Target, an RhsC domain protein from Enterobacteriaceae: MGRLRTQTDAAGRTTEYSPDVVTGLITRITTPDGRASAFYYNHHSQLTSATGPDGLEIRREYDEWGL

Starting antibody Fv, with heavy (HC) and light (LC) chains each numbered sequentially: VH: QVQLVQSGAEVKKPGASVKVSCKASGYSPDLYFINWMRQAPGQGLEWMGWILEDLGLTTYADKFQGRVTFTLDTSISTAYMELSRLRSDDTAVYYCARSKLGRVSDQAFGIWGQGTLVTVSS VL: DVVMTQSPLSLPVTLGQPASISCRSSQSLVDDYGDTYLHWYLQKPGQSPQLLIYEVSNRASGVPDRFSGSGSGTDFTLKISRVEAEDVGVYYCMQDRFWPYTFGQGTKLEIK

All structures and binding effects described here are computed predictions, not measurements.

## Candidate 1: LC Asp96 to Asn

LC Asp96 makes a backbone hydrogen bond to target Gln7. There is reason to expect that swapping it to Asn makes binding neither stronger nor weaker. The bond persists, probably because it needs no particular side chain. The starting design remains the template, the best design so far.

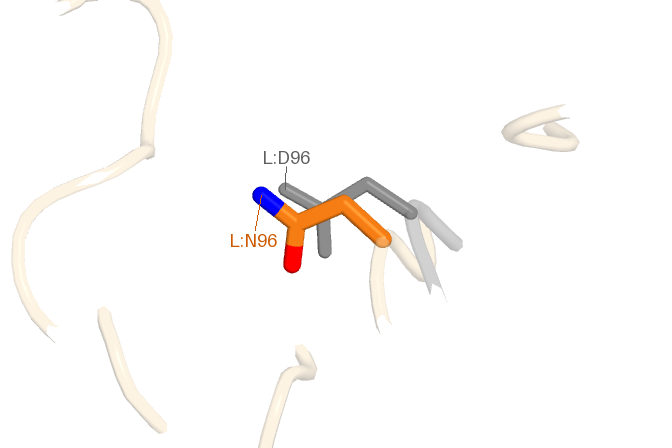
LC Asp96 to Asn, with the old side chain gray and the new orange; target residues, blue in close-ups, are too distant to appear. Throughout, dashed lines are the polar contacts of just the one model drawn; the description keeps to bonds found in a majority of the models.

## Candidate 2: LC Val30 to Leu

LC Val30 has no stable contact with the target. Swapping it to Leu has essentially no effect on predicted binding. Leu makes none either, and although HC Asp62 loses its salt bridge to target Arg13, the loss carries no evident cost. The template stays.

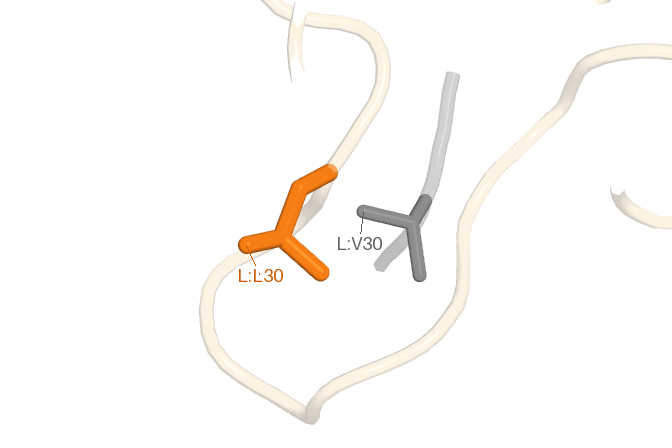
LC Val30 to Leu, with no target residue near enough to draw.

## Candidate 3: HC Leu31 to Ile, HC Gln107 to Met, LC Trp99 to Leu

Here three swaps are examined together. HC Leu31 rests against target Phe39, Leu47 and Ile58, while HC Gln107 has no regular partner. LC Trp99 covers target Gln7, Asp9 and Thr15, hydrogen-bonding to Gln7. Predicted binding is greatly enhanced, and all three swaps enter the template.

HC Ile31 keeps the same partners, and HC Met107 and Phe33 now meet target Tyr17. LC Leu99 still touches target Gln7 and Asp9, trading the Gln7 hydrogen bond for a backbone-to-backbone one with Thr8. LC Asp96 gains a salt bridge and a backbone hydrogen bond to target Arg5. The smaller Leu may let the backbones approach, and nonpolar Met may suit the tyrosine ring, but this candidate cannot separate their contributions.

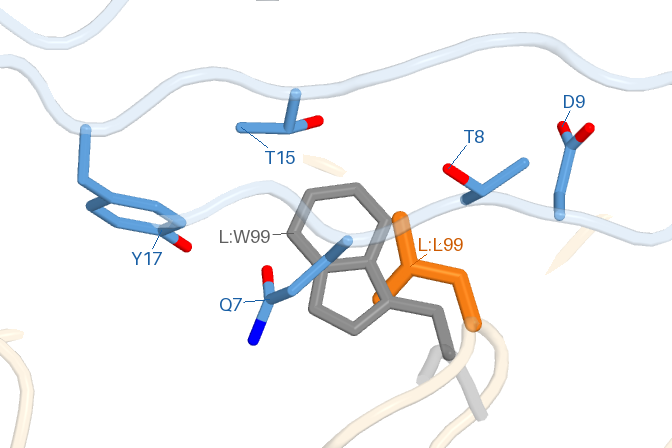
LC Trp99 to Leu, with target Gln7, Thr8, Asp9, Thr15 and Tyr17.

## Candidate 4: LC Val30 to Leu

In the new template, LC Val30 still lacks a lasting target contact. There is reason to expect that Leu leaves binding about the same. It finds no partner either, presumably lying too far away, and is not kept.

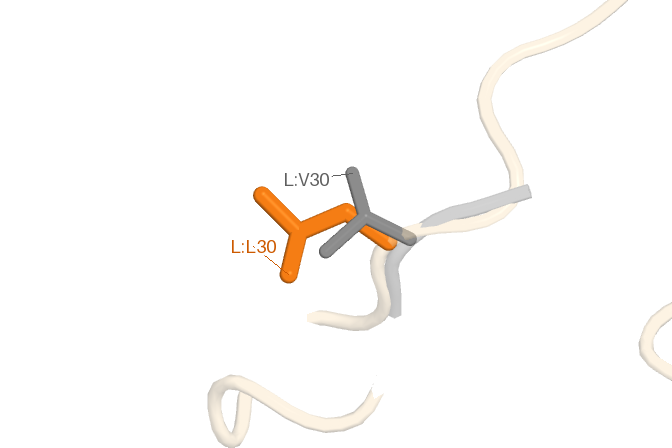
LC Val30 to Leu, with no target residue in drawing range.

## Candidate 5: LC Phe98 to Tyr

LC Phe98 only grazes target Thr8. Swapping it to Tyr has no appreciable effect on modelled binding. Tyr grazes the same residue, its hydroxyl apparently adding nothing, so the template is unchanged.

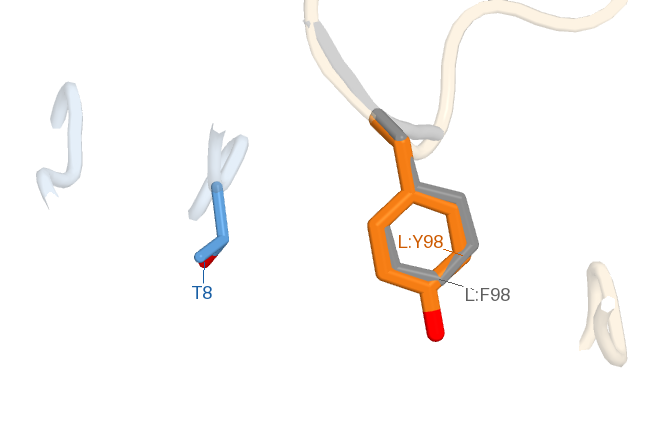
LC Phe98 to Tyr, beside target Thr8.

## Candidate 6: HC Leu52 to Ser

Here HC Leu52, which leans on target Phe39, becomes Ser. Predicted binding is sharply diminished, and Leu stays. The complex cannot be modelled reliably, so the new contacts are unknown, but small, polar Ser plausibly leaves the aromatic ring uncovered.

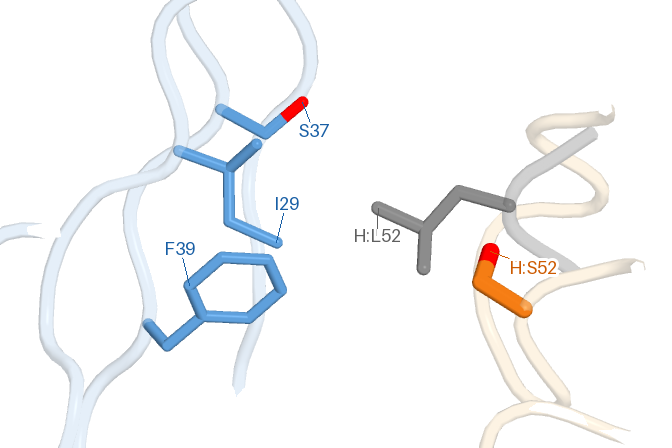
HC Leu52 to Ser, with target Ile29, Ser37 and Phe39.

## Candidate 7: HC Leu55 to Tyr, HC Gly102 to Ile, LC Leu99 to Tyr

HC Leu55 nestles among target Phe39, Ala50, Thr51, Gly52 and Ile58. HC Gly102 pairs backbones with target Ile26, as LC Leu99 does with target Thr8 while touching Gln7 and Asp9. There is reason to expect that these swaps together make binding much weaker. No trustworthy arrangement emerges. The bulkier side chains may crowd the interface, but none can be blamed individually, and none is kept.

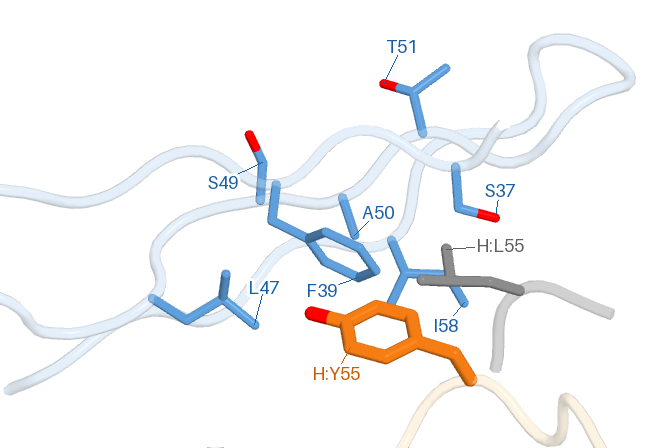
HC Leu55 to Tyr, with target residues including Phe39, Ala50, Thr51 and Ile58.

## Candidate 8: HC Phe33 to Tyr

HC Phe33 lies against target Tyr17 and Ile29. Swapping it to Tyr weakens predicted binding. The new residue touches and hydrogen-bonds to target Tyr17 but leaves Ile29, suggesting that the polar bond does not repay the lost nonpolar contact. Phe stays.

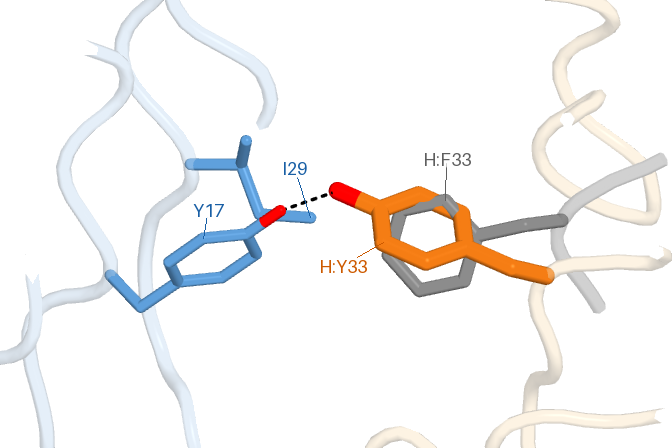
HC Phe33 to Tyr, with target Tyr17 and Ile29.

## Candidate 9: HC Gly102 to Thr

Here HC Gly102, whose backbone hydrogen-bonds to that of target Ile26, becomes Thr. Computed binding is enhanced, and Thr joins the template. It loses that bond and merely brushes target Leu25 and Ile26, but neighbouring HC Leu101 now reaches target Ile29. The benefit may therefore be indirect, through a change in loop shape.

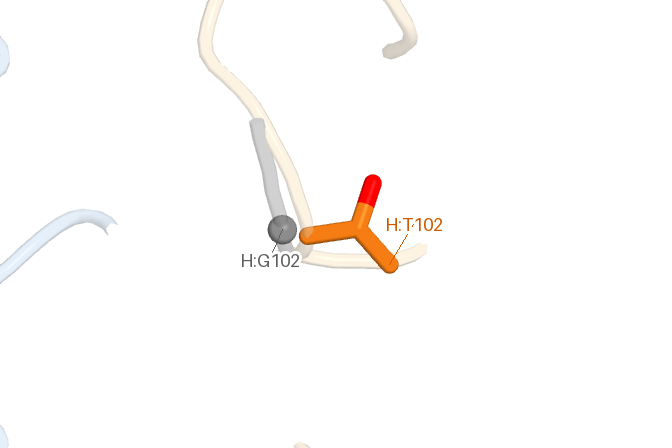
HC Gly102 to Thr, with no target residue close enough to show.

## Candidate 10: HC Ile31 to Leu

In this template, HC Ile31 contacts target Leu47 and Ile58. There is reason to expect that returning to Leu makes binding weaker. Leu touches both and adds target Phe39, yet HC Leu101 loses target Ile29. Ile, which stays, may better accommodate the surrounding packing.

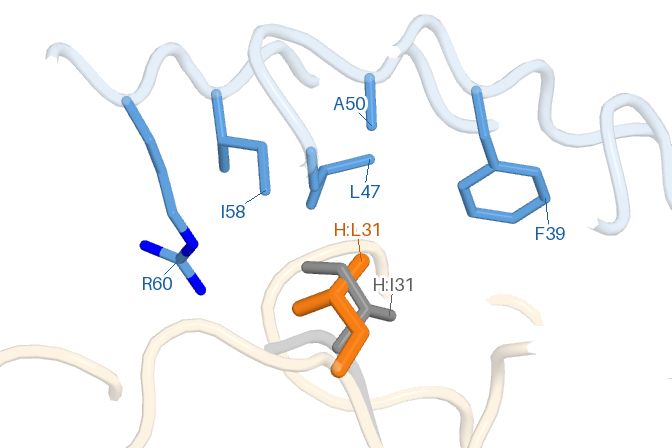
HC Ile31 to Leu, with target Phe39, Leu47, Ala50, Ile58 and Arg60.

## Candidate 11: LC Asp96 to Asn

LC Asp96 now has backbone hydrogen bonds to target Arg5 and Gln7, plus a salt bridge to Arg5. Swapping it to Asn improves predicted binding and gives a new template.

Asn keeps only the Gln7 bond. Target Arg5 gains a salt bridge with LC Asp31 and contact with LC Tyr33, while parting from HC Met107 and LC Tyr37. LC Tyr33 also bonds to the backbone of target Leu4, and LC Asp35 loses its bridge to target Arg3. Removing the charge may let Arg5 settle more favorably. The same swap was neutral in the starting design, so its value depends on context.

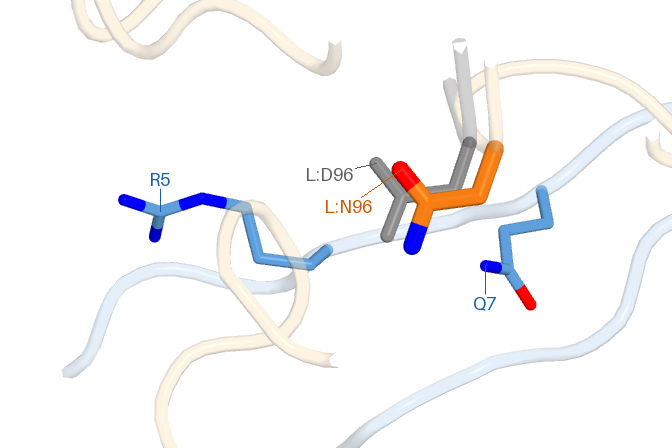
LC Asp96 to Asn, with target Arg5 and Gln7.

## Candidate 12: HC Trp50 to Leu

Here HC Trp50, which skims target Thr15, Tyr17, Ile29 and Thr31, becomes Leu. Modelled binding is greatly diminished, and Trp stays. Leu holds no persistent target contact. Losing such light contacts hardly explains the drop; perhaps the large ring fills space or supports nearby loops.

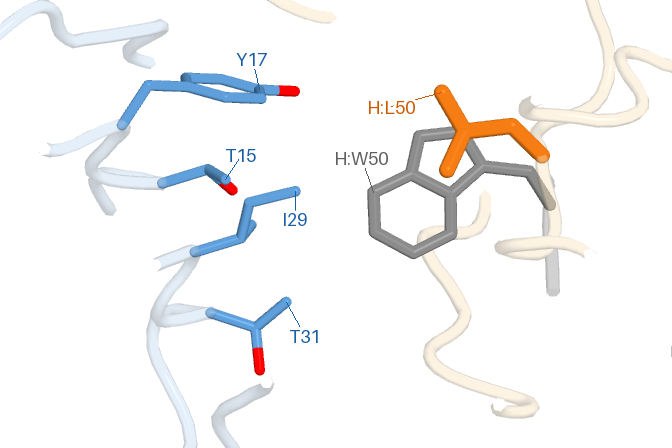
HC Trp50 to Leu, with target Thr15, Tyr17, Ile29 and Thr31.

## Candidate 13: HC Val104 to Met

HC Val104 sits against target Arg5, Gln7 and Tyr17. There is reason to expect that Met makes binding weaker. It exchanges target Gln7 for Ile26, while LC Tyr37 gains a hydrogen bond to target Arg5. Compact Val probably fits better than long, flexible Met, and is retained.

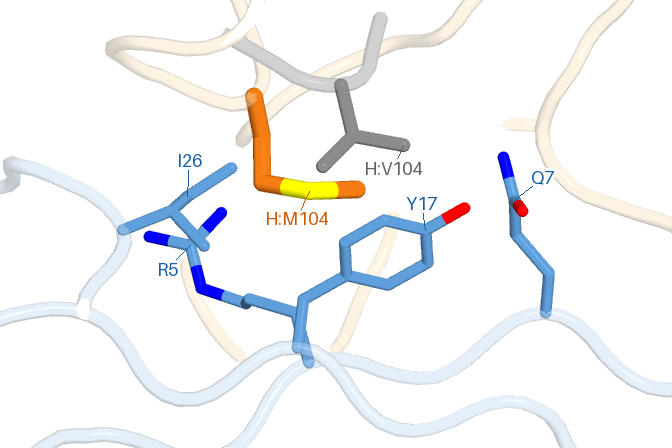
HC Val104 to Met, with target Arg5, Gln7, Tyr17 and Ile26.

## Candidate 14: LC Tyr33 to Asp, LC Asp35 to Gln, LC Leu99 to Arg

LC Tyr33 lies along target Arg3 and Arg5 and bonds to the Leu4 backbone. LC Asp35 forms a salt bridge with target Arg5, and LC Leu99 engages target Gln7, Thr8 and Asp9. The combined swaps greatly weaken predicted binding, so the template stands.

LC Asp33 touches only target Arg3, LC Gln35 has no firm partner, and LC Asp31 loses its bridge to target Arg5. LC Arg99 keeps target Thr8 and Asp9 and bonds to Thr15, but leaves Gln7. The losses around Arg5 may outweigh new contacts from LC Tyr37 and HC Arg103, though no swap is tested alone.

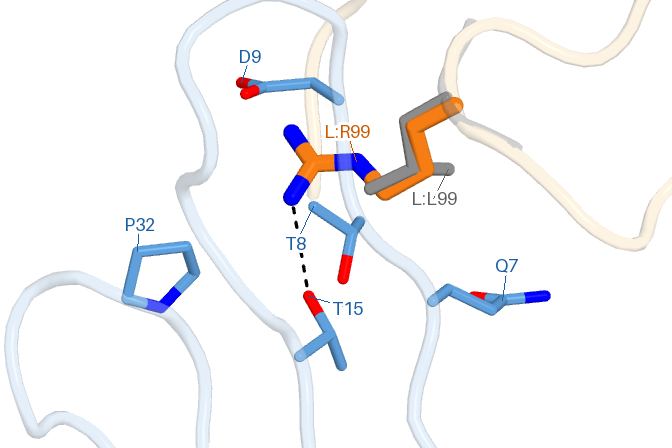
LC Leu99 to Arg, with target Gln7, Thr8, Asp9, Thr15 and Pro32.

## Candidate 15: HC Leu55 to Phe

Here HC Leu55, surrounded by target Phe39, Ala50, Thr51, Gly52 and Ile58, becomes Phe. Expected binding is strongly diminished, and Leu stays. Phe keeps every partner and adds target Leu56, while LC Tyr33 trades its hydrogen bond with target Leu4 for one with Arg3. These contacts do not explain the drop, though a rigid ring may fit poorly, consistent with the earlier candidate carrying Tyr here.

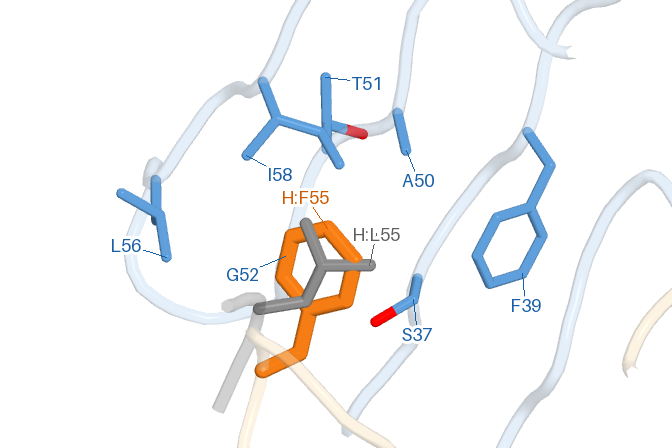
HC Leu55 to Phe, with target residues including Phe39, Ala50, Leu56 and Ile58.

## The resulting design

The best design carries HC Leu31 to Ile, Gly102 to Thr and Gln107 to Met, with LC Asp96 to Asn and Trp99 to Leu. It is predicted to bind far better than the start, through a confidently modelled interface.

Final sequence: VH: QVQLVQSGAEVKKPGASVKVSCKASGYSPDIYFINWMRQAPGQGLEWMGWILEDLGLTTYADKFQGRVTFTLDTSISTAYMELSRLRSDDTAVYYCARSKLTRVSDMAFGIWGQGTLVTVSS VL: DVVMTQSPLSLPVTLGQPASISCRSSQSLVDDYGDTYLHWYLQKPGQSPQLLIYEVSNRASGVPDRFSGSGSGTDFTLKISRVEAEDVGVYYCMQNRFLPYTFGQGTKLEIK

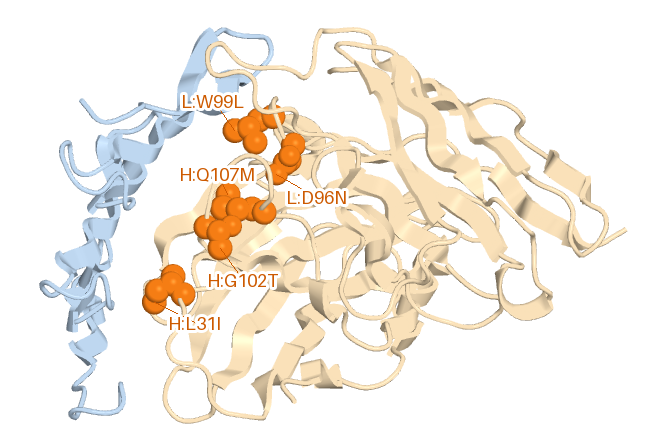
The final complex, with the target pale blue, the binder pale orange and changed side chains as orange spheres.

The predictions favor nonpolar HC side chains of well-matched size over the target's strands: Ile31, Leu52, Leu55 and Leu101 around target Phe39, Phe33 on target Ile29, and Val104 and Met107 on target Tyr17. They also favor bulky HC Trp50 and, perhaps for loop shape, HC Thr102.

On the LC, they favor acidic Asp31 and Asp35 and aromatic Tyr33 around target Arg5, neutral Asn96 at target Gln7, and Leu99 pairing backbones with target Thr8. Support for HC Met107 and LC Leu99 comes only from combined swaps, and that for HC Leu101 and LC Asp31 only from contacts.

The predictions argue against aromatic rings at HC 55, Ser at HC 52, Leu at HC 31 or 50, a hydroxyl on HC Phe33, Met at HC 104, and stripping target Arg5 of its salt bridges.